# Substitutions in a minibinder against a nitrogen regulatory protein

The starting design is a helical minibinder of 93 residues, set against a nitrogen regulatory protein from Alphaproteobacteria. All structures here are computer models, and every effect on binding is predicted from them rather than measured.

Target sequence: MEIHKILSLETIVSDLKVSGKKHLFQELSQKASQIVGIKDRVILRTLLDREKLGTTGIGQGVAIPHGKISELKNSIGFFARLIDPIEFEAVDEKPVDLIFLLLAPEDANAENLKTLAKISRMLRDKNLCDKIRGSVGNDALFSVLTDSLTSYAA

Starting design: NILKKIKKIAKDIRKKAKKKGMSAEDVDDLLMKKLKKAFKDDDSDEYVFIFTSDILTFLLAWEDADDEESEKKAEKKYLKNAKKIVKALAKNQ

Folding the sequences together gives this model.
Amino acid sequence: MEIHKILSLETIVSDLKVSGKKHLFQELSQKASQIVGIKDRVILRTLLDREKLGTTGIGQGVAIPHGKISELKNSIGFFARLIDPIEFEAVDEKPVDLIFLLLAPEDANAENLKTLAKISRMLRDKNLCDKIRGSVGNDALFSVLTDSLTSYAA
Amino acid sequence: NILKKIKKIAKDIRKKAKKKGMSAEDVDDLLMKKLKKAFKDDDSDEYVFIFTSDILTFLLAWEDADDEESEKKAEKKYLKNAKKIVKALAKNQ
């Protein structure tokens, strides 16, 4: 699995300030648009449509919004840590401060499902989340994430 | 009934993972296999993509549960979320 290859320093936002779920998706869609060259309205619609089906907040302050984008060739991941937790209607009813966004191509379903599962398990690890919340700056956060993704994938 | 299938899949996986000490990758592969089988008539990998996160959240909440009350609480929250997803999917058909 190539989980450590779907994140890069440019896809990490260590201290993002947003006012709520829609604002978060707008900011993430704009960031993703800049990197993948797909219109932010397309990305935003995909994320909003997925969230309408049910929360992607998996508990313990973590959400994993995800969606398929037909113009993508490869999966790409984004990670944001929020300055202030936001209401997300998560399954444990706690606010969310850790966001892993997964954008995937339409035709890589088996690989995308494996990626989603590994991310979900990784971010349920309390020790890892403590390290993430204690990291200072994008470089440290990226290092913690990529070291953990490499170890978890092995 | 979709809800019954999803609940059965989650319970079957939890039971097998406890008994055999399966690796995380083995659990994930089994989940994806069972979900694809359950939704074969729709040919929609989107449903499998959506329910993977939901069932994993349930399985992990069960692993964290220390007693019968905590297990029932986790199951109740999972079923509430699964019902929302099934209802939304029916509207989009």
């Amino acid at each position: 699995m190539e989980i450590h290859k779907i994140l890069s320093l440019e896809t990490i936002v260590s201290d993002l300030k947003v006012s709520g779920k829609k604002h978060l998706f707008q900011e993430l869609s704009q960031k993703a648009s800049q990197i993948v060259g797909i219109k932010d309205r397309v990305i935003l619609r995909t994320l909003l449509d997925r969230e309408k089906l049910g929360t992607t907040g998996i508990g313990q302050g973590v959400a994993i919004p995800h969606g398929k984008i037909s113009e993508l060739k490869n999966s790409i991941g984004f990670f944001a840590r929020l300055i202030d937790p936001i209401e997300f209607e998560a399954v444990d009813e706690k606010p969310v401060d850790l966001i892993f966004l997964l954008l995937a191509p339409e035709d890589a379903n088996a690989e995308n499902l494996k990626t989603l599962a590994k991310i979900s398990r990784m971010l349920r690890d309390k020790n890892l989340c403590d390290k993430i919340r204690g990291s200072v700056g994008n470089d440290a956060l990226f290092s913690v994430l990529t070291d953990s993704l490499t170890s978890y994938a092995a | 009934n979709i809800l019954k299938k999803i609940k059965k899949i989650a319970k079957d996986i939890r039971k097998k993972a406890k008994k055999k000490g399966m690796s995380a990758e083995d659990v994930d592969d089994l989940l994806m296999k069972k979900l694809k089988k359950a939704f074969k008539d729709d040919d929609s990998d989107e449903y499998v993509f959506i329910f993977t996160s939901d069932i994993l959240t349930f399985l992990l909440a069960w692993e964290d549960a220390d007693d019968e009350e905590s297990e029932k609480k986790a199951e109740k929250k999972y079923l509430k979320n699964a019902k929302k997803i099934v209802k939304a999917l029916a509207k989009n058909q």

The binder's helix 3 supplies much of the interface. Its Phe49 lies against target His66, Asn112, Leu113 and Leu116, its Ile50 meets target Arg50 and Leu53, and its Asp64 forms a salt bridge with target Arg124. On helix 2, Asp28 and Asp29 pair with target Arg121 and Lys114, respectively. Helix 4 rests on target Leu53.

## Trial 1: p.Val48Ser and p.Ile50Ser

This variant is predicted to bind the target worse than the starting design. On binder helix 3, Val48 grazes target Leu113, while Ile50 covers target Arg50 and Leu53. With two serines, no reliable pose emerges. Lost nonpolar surface is a plausible cause, though neither substitution is tested alone.

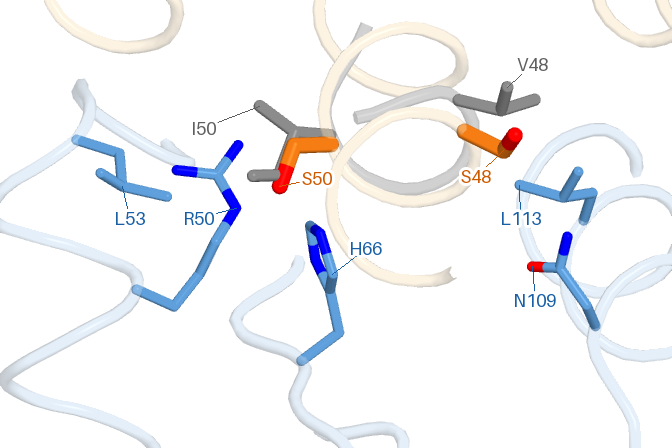
Binder p.Val48Ser and p.Ile50Ser, with old side chains gray, new ones orange, and target Arg50, Leu53, His66, Asn109 and Leu113 blue. Dashes in these pictures mark polar contacts in a single prediction; the text follows the consensus of the predictions, so the two can differ.

## Trial 2: p.Glu46Thr

After p.Glu46Thr, the binder is expected to hold on about as tightly as the running best. Glu46, on binder helix 3, sits near the like charge of target Glu106. Threonine removes that pairing and brushes target Lys68, while binder Phe49 gains contact with target Gly67 and Ala104. The repulsion apparently costs little, and the starting design stays.

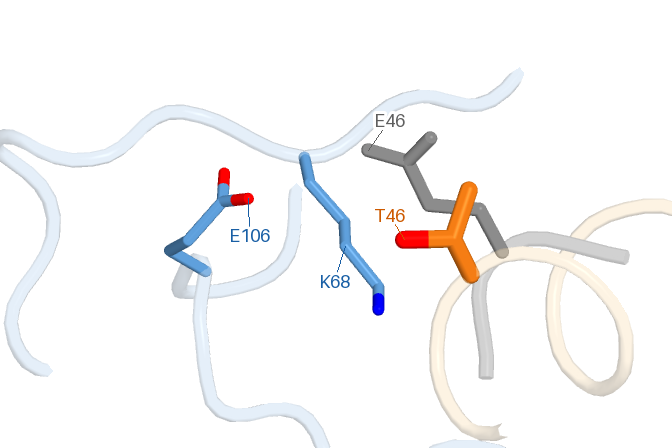
Binder p.Glu46Thr with target Lys68 and Glu106.

## Trial 3: p.Lys84Trp

The p.Lys84Trp substitution reduces predicted affinity. Lys84, on binder helix 4, has no lasting target contact, and the variant cannot be placed with confidence, so contacts do not explain the loss.

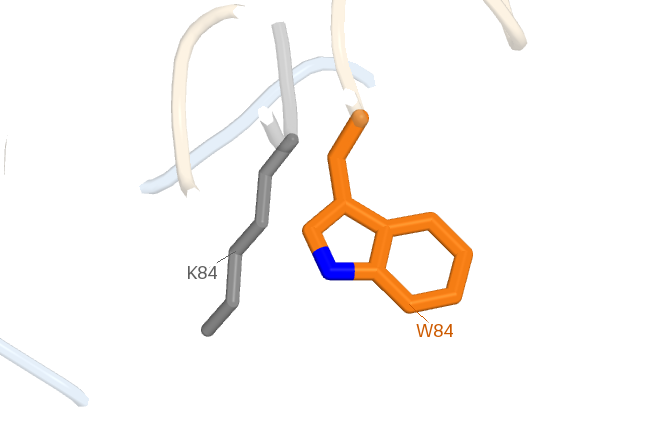
Binder p.Lys84Trp, with no target residue near enough to draw.

## Trial 4: p.Asn81Ser

Modelling suggests that p.Asn81Ser may render the binder more potent at binding the target. Asn81, on binder helix 4, skims target Thr55 and Val91, whereas serine makes no persistent contact. A smaller side chain might let the helix settle more comfortably, although no new contact shows this. Ser81 is carried forward.

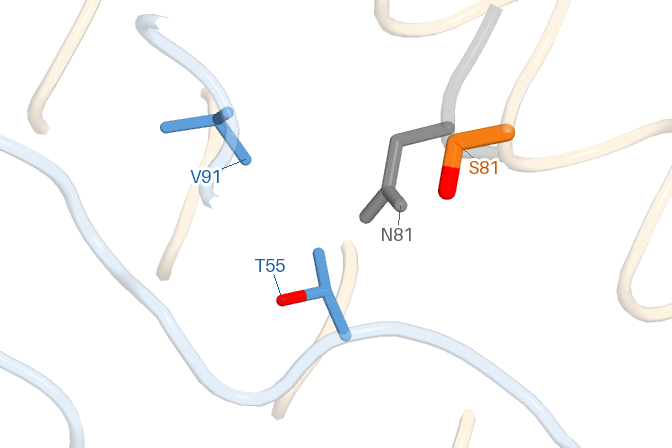
Binder p.Asn81Ser with target Thr55 and Val91.

## Trial 5: p.Leu59Asn

The p.Leu59Asn variant is predicted to bind far worse than the running best. Binder Leu59 only grazes target Arg121, yet asparagine leaves the pose uncertain. Leucine may support helix 3 within the binder's own fold, a job poorly suited to polar asparagine.

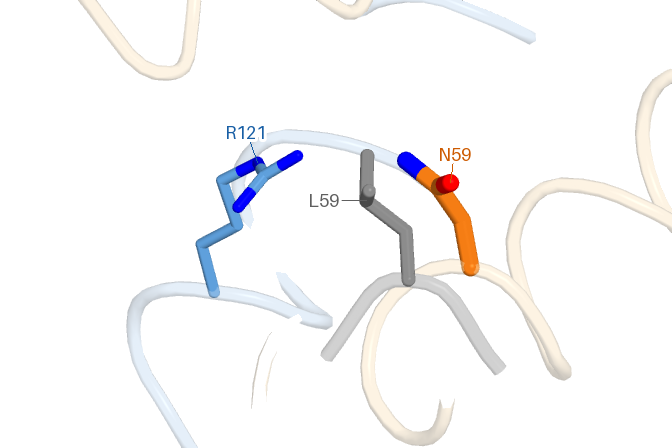
Binder p.Leu59Asn with target Arg121.

## Trial 6: p.Phe49Ser and p.Ala88Gly

After these substitutions, the modelled binder holds on far more loosely. In the running best, Phe49 presses against target His66 and Leu113, and Ala88 lightly touches target Leu53. The variant has no dependable pose. Serine removes an aromatic ring and glycine tends to loosen helices, so either could contribute.

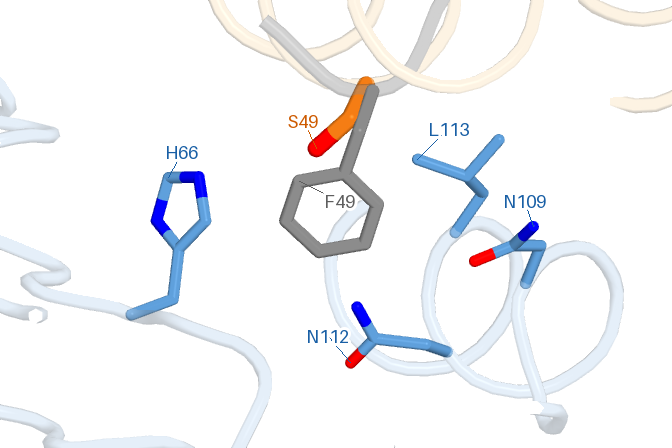
Binder p.Phe49Ser with target His66, Asn109, Asn112 and Leu113.

## Trial 7: p.Ser53Tyr

The p.Ser53Tyr substitution enhances computed affinity. Ser53, on binder helix 3, hydrogen-bonds to target Arg50 and touches target His66. Tyrosine instead bonds to the backbone of target Thr56 and lies against target Thr56, Ile58, His66 and Leu116. Its ring seems to fill space that serine leaves open.

Binder Phe49 also gains contact with target Leu116, although binder Asp29 loses its salt bridge to target Lys114 and binder Ile85 leaves target Leu53. Tyr53 joins the running best.

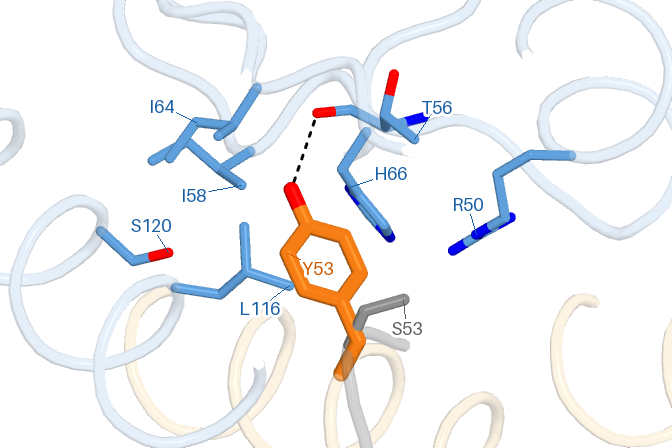
Binder p.Ser53Tyr with target Arg50, Thr56, Ile58, His66 and Leu116.

## Trial 8: p.Ala38Phe

By prediction, p.Ala38Phe may make the binder far less potent at binding. Neither side chain at this helix 2 position steadily touches the target, but binder Thr57 loses contact with target Val91. The bulky ring perhaps disturbs how the binder's helices fit together.

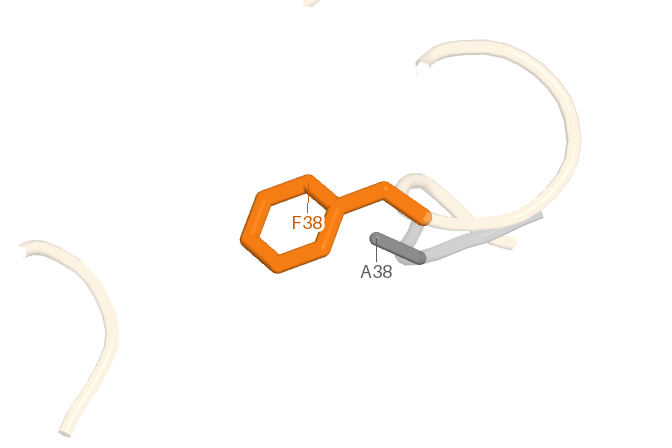
Binder p.Ala38Phe, with no target residue within drawing range.

## Trial 9: p.Tyr53Thr

The p.Tyr53Thr variant is expected to bind worse than the running best. Threonine hydrogen-bonds to target Arg50 and His66 and still touches target His66 and Leu116, but gives up tyrosine's contacts with target Thr56 and Ile58. Reach and fit appear to matter more here than additional hydrogen bonds.

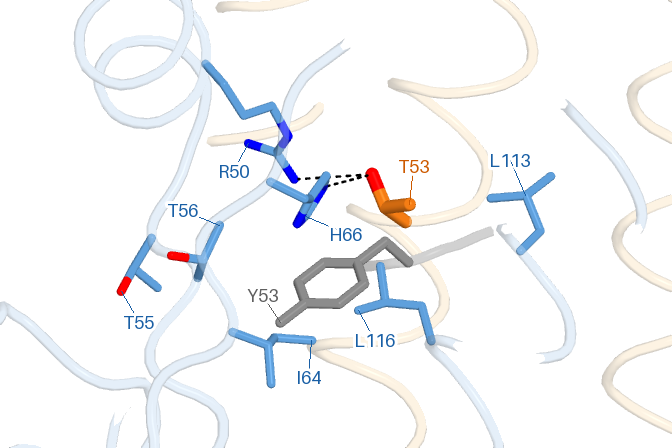
Binder p.Tyr53Thr with target Arg50, Thr56, His66 and Leu116.

## Trial 10: p.Leu59Ile and p.Asp64Glu

After this pair, the binder's predicted hold is far looser. On helix 3, Ile59 loses leucine's glancing contact with target Arg121, and Glu64 lacks aspartate's salt bridge to target Arg124. Binder Ile50 also leaves target Arg50, while binder Leu60 loses its contact with target Arg121 and its backbone hydrogen bond to target Arg124. Both substitutions preserve chemical character, which points to shape, but their effects cannot be separated.

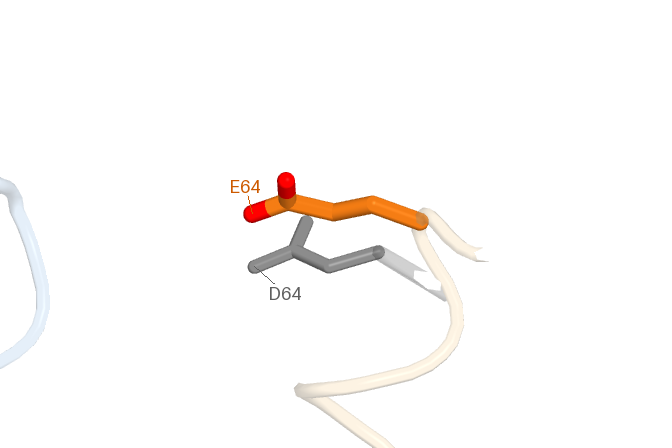
Binder p.Asp64Glu, with the old binder overlaid on the new pose and no target residue close enough to draw.

## Trial 11: p.Asp28Tyr

The p.Asp28Tyr substitution sharply reduces predicted affinity. Asp28, on binder helix 2, sits against target Ala117 and forms a salt bridge with target Arg121. Tyrosine yields no trustworthy pose, plausibly because it removes the charge and crowds the target helix.

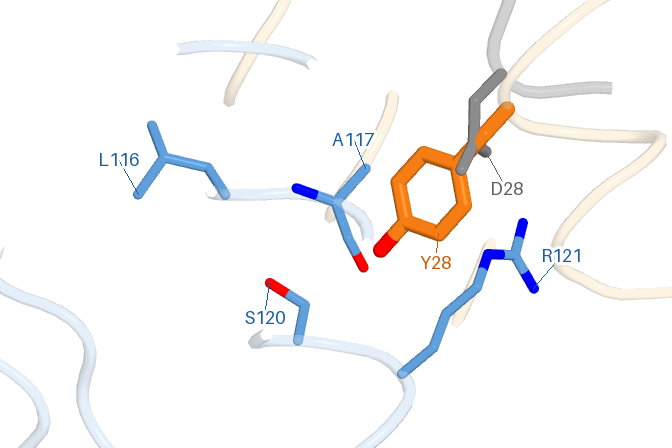
Binder p.Asp28Tyr overlaid on the earlier pose, with target Leu116, Ala117, Ser120 and Arg121.

## Trial 12: p.Glu46Thr and p.Phe49Tyr

Together, these may render the binder more potent at binding, according to the model. Binder position 46 has no steady target contact before or after. Binder Tyr49 keeps the ring against target His66 and Leu113, trades target Asn109 for Lys68, and hydrogen-bonds to target Asn112. A hydroxyl seems to suit these partly polar surroundings. Since p.Glu46Thr alone is neutral in an earlier background, tyrosine is the likelier contributor, though it is not isolated. Both are kept.

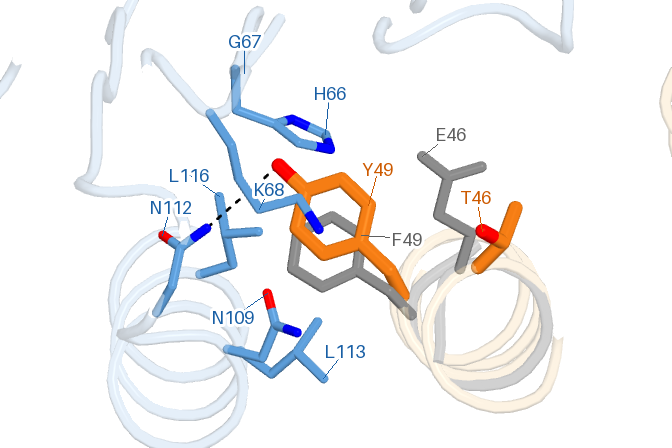
Binder p.Glu46Thr and p.Phe49Tyr with target His66, Lys68, Asn109, Asn112 and Leu113.

## Trial 13: p.Phe58Val and p.Glu63Leu

This variant is computed to bind far worse than the running best. On binder helix 3, Phe58 rests on target Val91 and Glu63 just reaches target Arg121. No convincing pose emerges afterward. Valine may be too short, or leucine may be a poor neighbor for arginine.

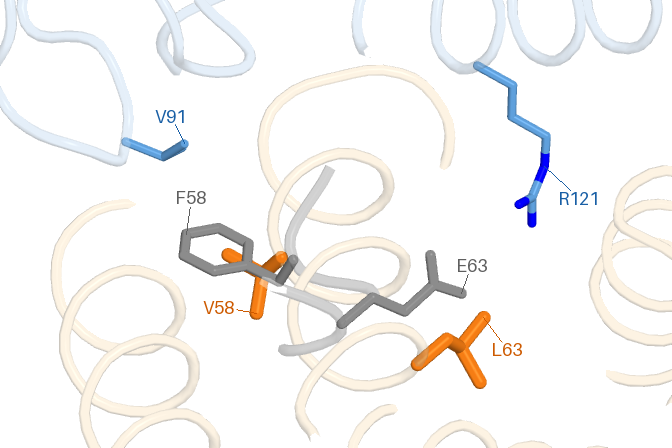
Binder p.Phe58Val and p.Glu63Leu overlaid on the earlier pose, with target Val91 and Arg121.

## Trial 14: p.Asp45Ser and p.Ala88Leu

After these substitutions, the binder is predicted to hold on more tightly. Binder Ser45 gives up aspartate's faint contact with target Asn109. On helix 4, Leu88 settles against target Leu53, which alanine only grazes. Binder Ile85 rejoins that patch, and binder Lys84 hydrogen-bonds to the backbone of target Lys52.

Meanwhile, binder Tyr49 loses its bond to target Asn112, and binder Leu60 leaves target Ser120. Better nonpolar coverage may outweigh those losses, but the gain belongs to the pair, and both are carried forward.

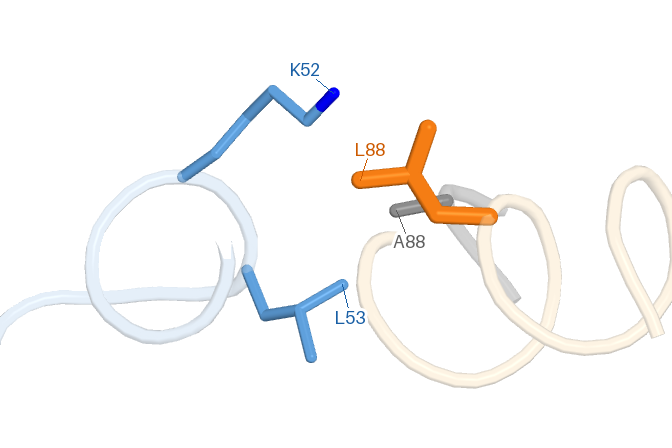
Binder p.Ala88Leu with target Lys52 and Leu53.

## Trial 15: p.Ala24Asn

The p.Ala24Asn substitution is roughly neutral for predicted affinity. Ala24, on binder helix 2, touches target Arg121. Asparagine keeps that contact and adds a hydrogen bond, which may merely replace bonds to water. The running best keeps alanine.

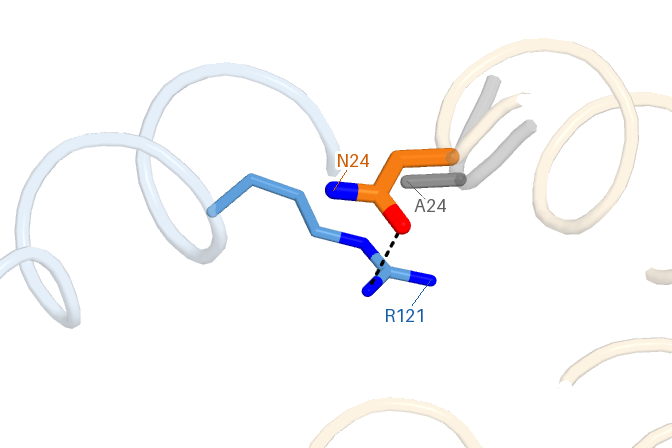
Binder p.Ala24Asn with target Arg121.

## The final design

The overall best comes from trial 14 and carries p.Asp45Ser, p.Glu46Thr, p.Phe49Tyr, p.Ser53Tyr, p.Asn81Ser and p.Ala88Leu. It is predicted to bind far better than the starting design, with a confidently modelled interface.

Final sequence: NILKKIKKIAKDIRKKAKKKGMSAEDVDDLLMKKLKKAFKDDDSSTYVYIFTYDILTFLLAWEDADDEESEKKAEKKYLKSAKKIVKLLAKNQ

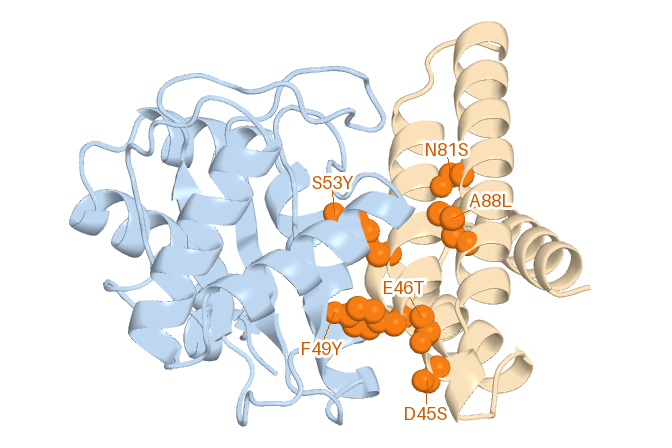
The final complex, with the target pale blue, the binder pale orange and the substituted side chains as orange spheres.

## What this target wants from a binder

The predictions favor aromatic side chains on helix 3: Tyr49 against target His66 and Leu113, and Tyr53 reaching target Ile58 and the Thr56 backbone. The best design also covers target Leu53 with nonpolar Ile50, Ile85, Leu88 and Leu89, and target Val91 with Phe58.

Complementary charges accompany this packing. Binder Glu25 and Asp29 meet target Lys114, binder Asp28 and Asp64 meet target Arg121 and Arg124, and binder Lys73 and Lys77 meet target Glu93.

Within the binder, the predictions prefer serine to asparagine at 81 and disfavor bulky aromatics at 28, 38 and 84. They also argue for retaining Leu59 and against shrinking the large interface side chains, although several of those losses come from paired substitutions.